Mutating a minibinder against a CBS domain protein

An aspartate with arginines for neighbours marked one edge of the binding site, beside a nonpolar stretch of helix rich in valine and alanine. The target was a CBS domain protein from Archangiaceae, and the binder a helical minibinder of 70 residues.

Target sequence: MLTPERTDMKTIRDVMTRDVEGIDAHAPLVRAAEAMRRLGVRELPVCDGGRVVGLVTDRDLVVRGVAMGHDPRTSRLSSVMTEDVEWLRPDTRLDEAAKRLRNGAARHLVVDEEGTLLGSVSWKELEAGRDEHGNASGFLPAMLPIK

Starting binder: MSEEEREVEEAEREYRAAGGDSTAVIRGLRRLLRAFRRAKAAGDEETADLVLLLIEMARRLMREEVRERR

Folding the sequences together gives this model.
């Protein structure tokens, strides 16, 4: 059942979904709506020049876009996206990520040092990747790495 | 689009029960319903279809805010 590897040594890279699609920051709001429907997602990474620059949600399109009088066919995603989003690194340990992300439903973006989109992860994927016993402390002591 | 108007009224009722952040979503939905009616009156089916996607998003947001309760 348990492997010699402990779940606190596994990282986001080990469990993340790699097949994620971003959308251009200059695209109009309706392109995001169409992409969300096609992909079955409620949020999209917003990219510019190959780098993630923000995140847009279906709520943003309605609340920050249409409710504010923006025309969904011409207004750009950069005008409604959230820029201040905490990204995950692929090397973040699962146990550390789980402590920070316990609130469950949202997917989180994974980017490299250059801001390139690598993937996404949900709380459910984090939980599935962790040892159900929760036992970094209960594993064989000789397995603990030095440093 | 009388169903959409009924849904706005239902959403307002649910907003009051939920006590929360539904007001902006409801404003967005009302603007979308007006845009939908204008597109249909002009025979612009492409715009009507795009606006309908956004109406469905607004409806989903309201259902979730009601379910979460706060």
């Amino acid at each position: 059942m348990l492997t010699p590897e402990r779940t606190d040594m596994k990282t986001i890279r080990d469990v993340m979904t790699r097949d994620v699609e971003g959308i251009d920051a200059h695209a109009p709001l309706v392109r995001a709506a169409e992409a969300m429907r096609r992909l079955g997602v409620r949020e999209l990474p917003v990219c510019d020049g190959g780098r993630v620059v923000g995140l847009v949600t279906d709520r943003d399109l309605v609340v920050r876009g249409v409710a504010m009088g923006h025309d969904p066919r011409t207004s750009r995603l950069s005008s409604v996206m959230t820029e201040d989003v905490e990204w995950l690194r692929p090397d973040t340990r699962l146990d550390e990520a789980a402590k920070r992300l316990r609130n469950g439903a949202a997917r989180h973006l994974v980017v490299d040092e250059e801001g390139t989109l690598l993937g996404s992860v949900s709380w459910k994927e984090l939980e599935a990747g962790r040892d159900e016993h929760g036992n970094a402390s209960g594993f064989l002591p000789a397995m603990l790495p030095i440093k | 689009m009388s169903e959409e108007e009924r849904e706005v009224e239902e959403a307002e009722r649910e907003y009051r029960a939920a006590g929360g952040d539904s007001t902006a979503v409801i404003r967005g939905l009302r603007r979308l319903l007006r845009a939908f009616r204008r597109a249909k009156a002009a025979g612009d089916e492409e715009t009507a279809d795009l606006v309908l996607l956004l109406i469905e998003m607004a409806r989903r947001l309201m259902r979730e805010e009601v379910r979460e309760r706060r």

All structures and effects were computed, and none was confirmed by experiment. Each variant was compared with the reference, the best design up to that point. The binder's second helix lay along target V63, V66 and A67. Its third ran from target V30 and E34, past A33, L61 and V62, to the charged group of D58, R59 and R42.

The first variant was V25L+R31L. Binder V25 had grazed target R59, V62 and V63, while binder R31 rested on V66, A67 and G69 and hydrogen-bonded to the A67 backbone. The predicted effect was neutral, so the reference stood. L25 settled against V62 and V63, and L31 kept V66 and A67 without the hydrogen bond. Added nonpolar contact may have offset that loss.

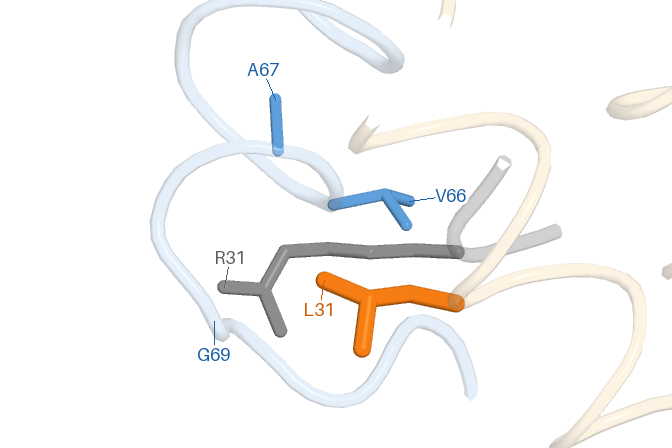
R31L beside target V66, A67 and G69, with the old side chain gray, the new one orange and target residues blue. In every panel, a dashed line is a polar contact in that particular model; only those that persist from model to model count as bonds in the text.

V25S put a small polar residue in place of the same loosely touching valine. It was expected neither to help nor to hurt. S25 made no lasting target contact. Elsewhere, binder E56 gained a salt bridge to target R37, and binder E65 lost its bridge to target R59.

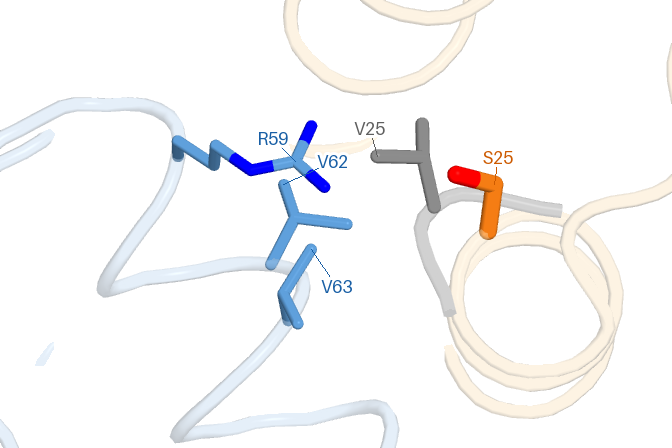
V25S with target R59, V62 and V63.

V25A trimmed that valine, at the fringe of target R59, V62 and V63, to a methyl group. Here the predicted effect was negative. A25 only brushed V62, but serine had been tolerated with even less contact, so lost packing did not explain the result.

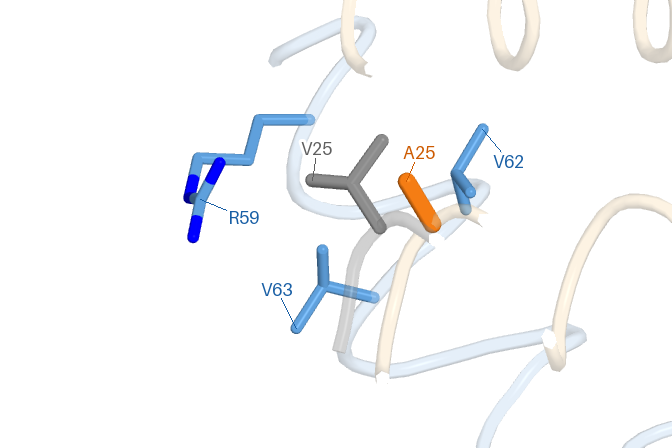
V25A next to target R59, V62 and V63.

R27E+G28D introduced acids where binder R27 had skimmed target A67 and binder G28 had lain just within reach of V62, V66 and A67. The pair was expected to hurt badly. No reliable binding pose emerged, leaving no new contacts to read. An aspartate forced against nonpolar residues, where glycine had needed no room, was a plausible cause, though the charge reversal at 27 could also have contributed.

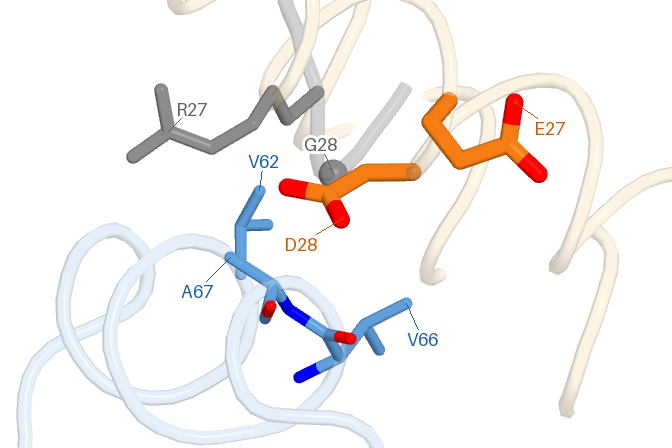
G28D and R27E with target V62, V66 and A67.

R31Q+A58M changed the binder arginine that lay over target V66, A67 and G69, along with the alanine resting on target V62. Its predicted effect was strongly negative. Q31 made only glancing contact with V66 and G69 and lacked the backbone hydrogen bond, while M58 still met V62. Weaker contact at 31 or crowding at 58 could have been responsible.

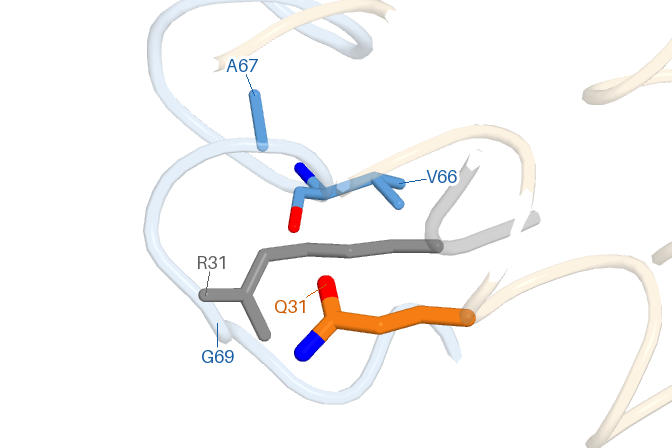
R31Q facing target V66, A67 and G69.

In A24D+R27H, the outgoing alanine had sat against target V63 and the arginine had lightly touched A67. This combination was expected to hurt. D24 stayed on V63 and H27 lay against A67, so lost contact was no explanation. As with R27E+G28D, the helix had traded a positive charge for a negative one, which may have mattered.

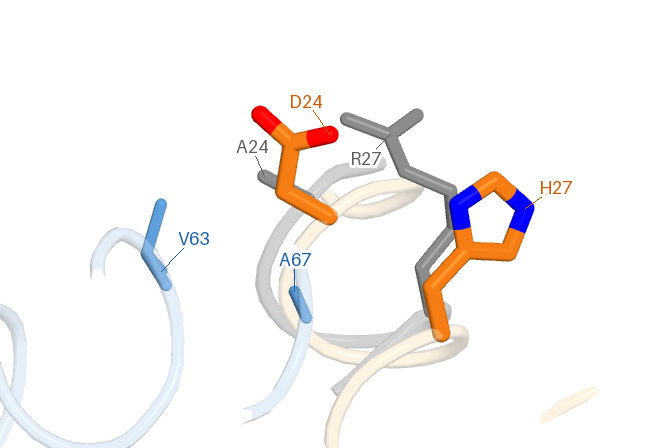
A24D and R27H alongside target V63 and A67.

A35I+M57F enlarged two binder residues. A35 had made no consistent target contact, and M57 had nestled among target A33, M36, D58 and L61. The predicted effect was positive, and the variant became the reference. I35 reached target P72, while F57 kept the methionine's partners. Both added nonpolar surface against largely nonpolar neighbours, a likely benefit, but neither mutation was tried alone.

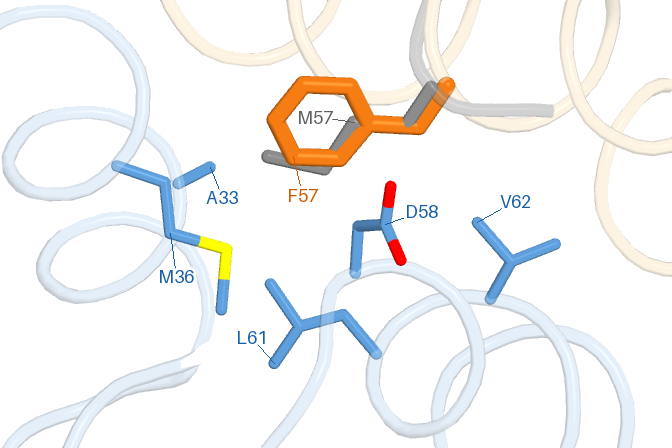
M57F among target A33, M36, D58, L61 and V62.

V25H+R31H was made on this new reference, in which binder V25 still grazed target R59, V62 and V63 and binder R31 lay on V66 and G69. The predicted effect was negative. H25 touched the same residues just as lightly, and H31 held only V66. A short, rigid ring may have followed the surface less well than arginine, although H25 could have shared the blame.

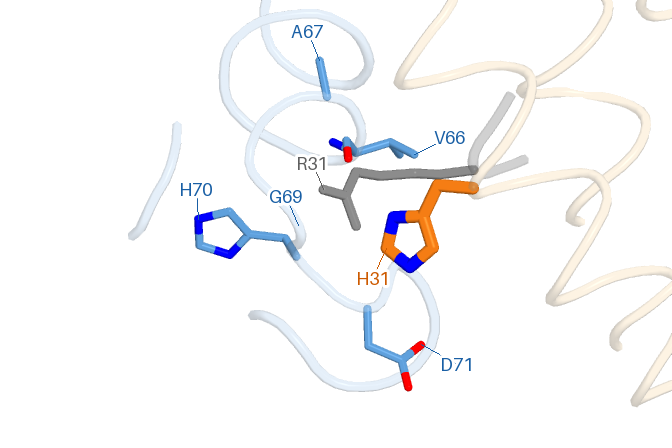
R31H near target V66, A67, G69, H70 and D71.

A24D was then tried alone, replacing an alanine that now only skirted target V63 and A67. No change in binding was predicted. D24 leaned on V63, presumably leaving its carboxylate in solvent. This cast suspicion on R27H in the earlier pair, though the reference had changed in between.

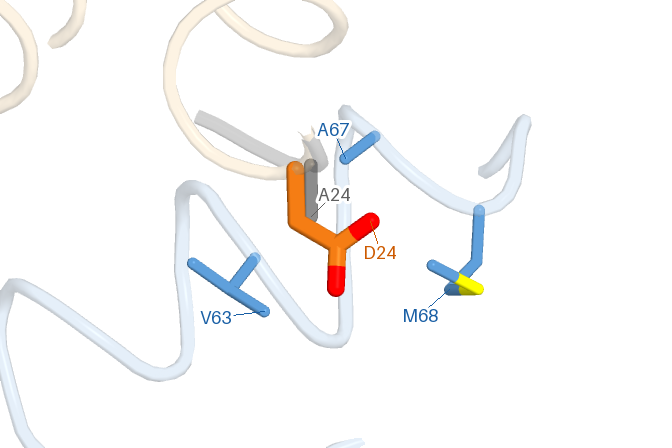
A24D with target V63, A67 and M68.

F57N swapped the binder ring lying among target A33, M36, D58 and L61 for a small amide. The predicted effect was neutral. N57 retained only D58, and binder E46 formed a salt bridge with the target's R31. That bridge may have compensated, but either way the ring did not appear essential.

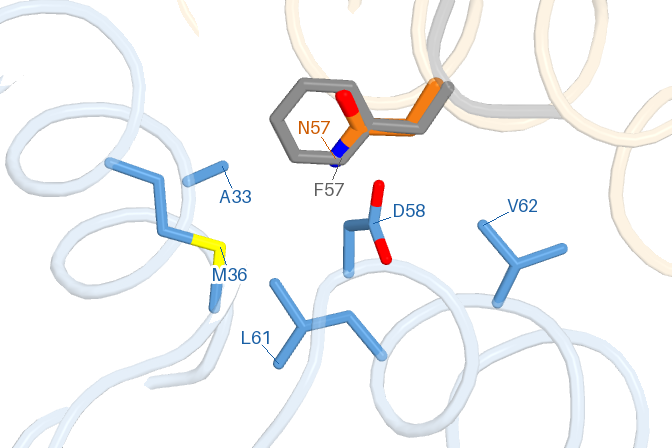
F57N surrounded by target A33, M36, D58, L61 and V62.

L50S removed a binder leucine that had covered target V30 and E34. Binding was expected to stay about the same. S50 still touched V30 and hydrogen-bonded to E34. With both a nonpolar and an acidic partner on offer, this position could apparently exchange some packing for a polar bond.

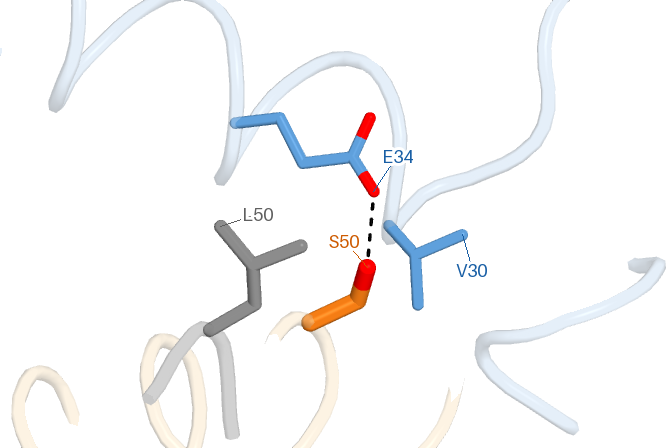
L50S against target V30 and E34.

I35K placed a charge where the binder's isoleucine had met target P72. This too had a neutral predicted effect. K35 kept the proline contact, probably through the hydrocarbon part of its side chain, while binder R31 slipped off target V66.

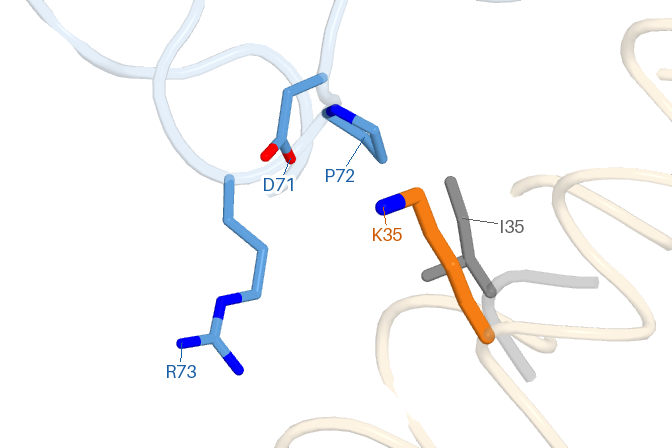
I35K beside target D71, P72 and R73.

L53I rearranged the branching of a binder residue lying against target A33, E34 and R37. It was expected to help, and it was carried forward into a new reference with A35I+M57F. I53 had the same partners, and the salt bridge from binder E65 to target R59 disappeared. The contacts did not account for the gain, though branching nearer the backbone may have fitted better over the small A33.

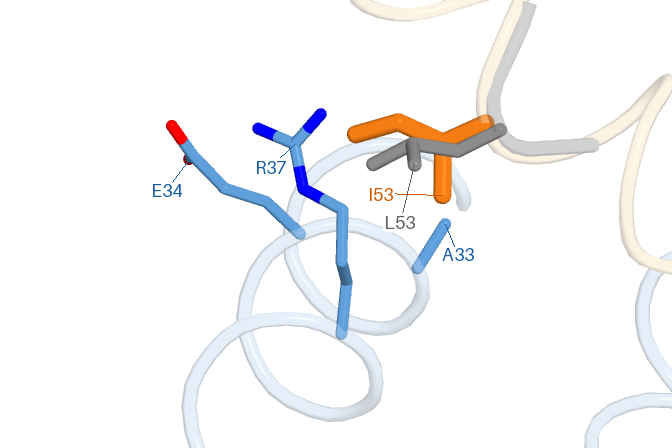
L53I with target A33, E34 and R37.

R27K+R31Y replaced two binder arginines. In the current reference, R27 lay on target A67 and hydrogen-bonded to its backbone, and R31 covered V66, A67 and G69. The predicted effect was negative. K27 made no steady contact, Y31 shifted to V66, G69, H70 and D71, and binder A24 left target V63. Salt bridges appeared from binder E46 to target R31 and from binder E65 to target R59, yet they apparently could not make up for the second helix losing its hold around A67.

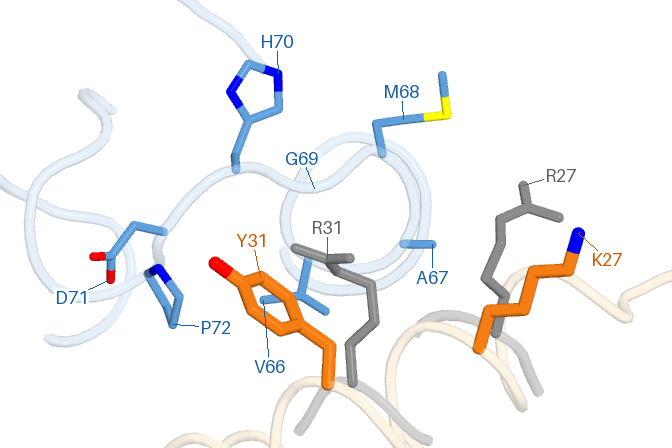
R31Y and R27K along target V66, A67, M68, G69, H70, D71 and P72.

V25L+R31K revisited the binder valine at the margin of target R59, V62 and V63 and the arginine over V66, A67 and G69. It was expected to make little difference. L25 pressed on V62 and V63, and K31 touched V66 and hydrogen-bonded to the A67 backbone. Binder E65 regained target R59, while binder L61 lost target V62. Lysine, long and cationic, seemed a fair substitute for arginine, at least alongside L25.

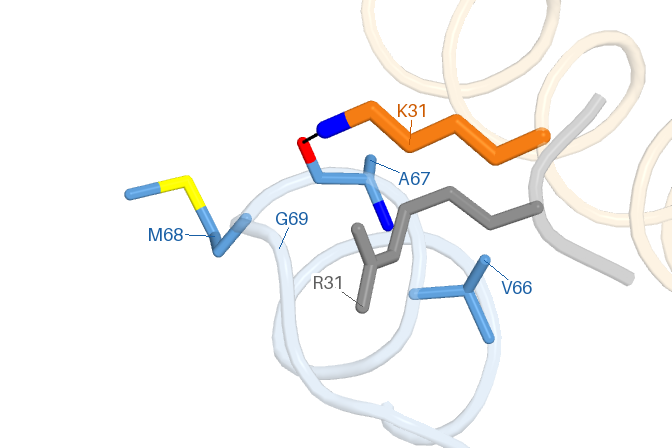
R31K over target V66, A67, M68 and G69.

I53T+L61M altered the binder isoleucine on target A33, E34 and R37 and the binder leucine on target R59 and V62. The pair was expected to hurt. T53 kept A33 and R37 and hydrogen-bonded to the latter, but lost E34. M61 added target D58, and binder E65 again bridged to R59. Reduced nonpolar bulk at 53 might have outweighed these gains, although the more flexible methionine could not be ruled out.

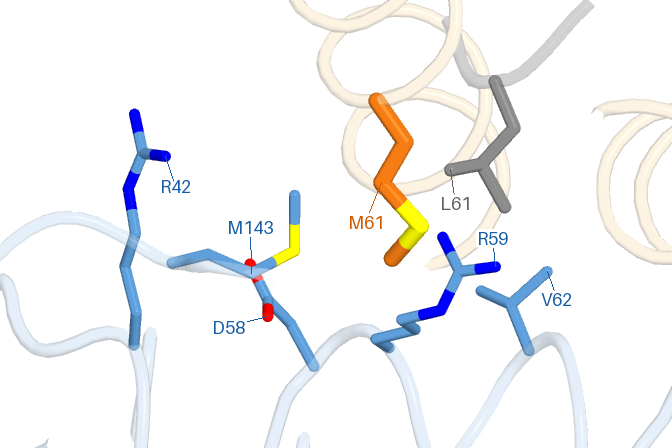
L61M near target R42, D58, R59, V62 and M143.

L54F+F57K changed the middle of the third helix, where binder L54 had sat against target A33, L61 and P72 and binder F57 against target A33, M36, D58 and L61. The predicted effect was strongly negative. F54 spread onto target L29, V30 and V66 as well, K57 lost target L61, and the salt bridge from binder R60 to target D58 broke. Since asparagine had been tolerated at 57, losing the ring seemed an insufficient reason. More likely, F54 overfilled its space, or K57 brought a charge into nonpolar surroundings and competed with R60 for D58.

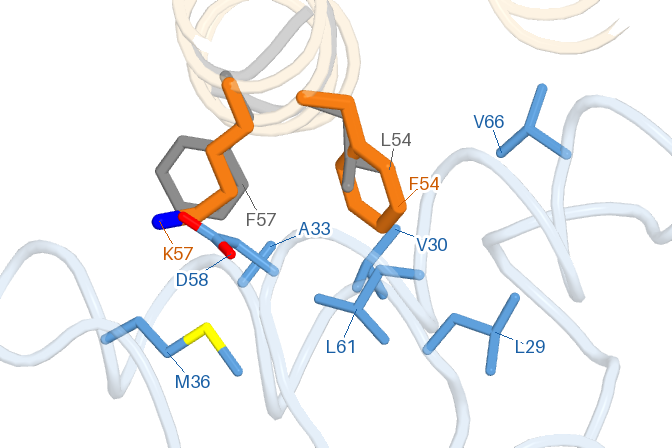
L54F and F57K among target L29, V30, A33, M36, D58, L61 and V66.

The best design overall was A35I+L53I+M57F. It was predicted to bind far better than the start, with a confidently modelled interface.

Final binder: MSEEEREVEEAEREYRAAGGDSTAVIRGLRRLLRIFRRAKAAGDEETADLVLILIEFARRLMREEVRERR

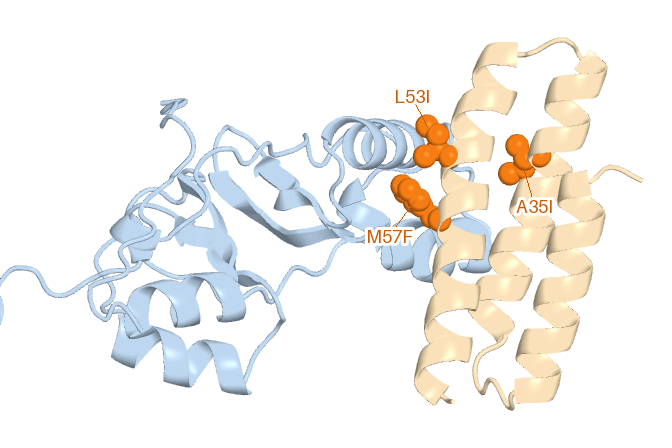
The final complex, with the target pale blue, the binder pale orange and side chains that differ from the start as orange spheres.

For this target, the predictions favored a nonpolar centre on the binder's third helix: isoleucine at 53 over target A33, leucine at 54 against target L61 and P72, and alanine at 58 on target V62. Phenylalanine at 57 and isoleucine at 35 improved the prediction together, although asparagine and lysine, respectively, could stand in for them. At the charged edge, the best design paired binder R60 with target D58 and binder E64 with target R42, though neither binder residue was varied.

On the second helix, the predictions favored arginine at 27 and a long side chain at 31 (arginine, or lysine or leucine alongside L25) to cover target V66 and A67. Binder positions 24 and 50 accepted polar residues. The changes to avoid, each seen only within a pair, were acids at 27 and 28, histidine or lysine at 27, glutamine or a ring at 31, extra bulk at 54 or 58, lysine at 57, and threonine at 53 with methionine at 61. Alanine at 25 was disfavored on its own. Extra contacts or salt bridges did not by themselves signal better predicted binding.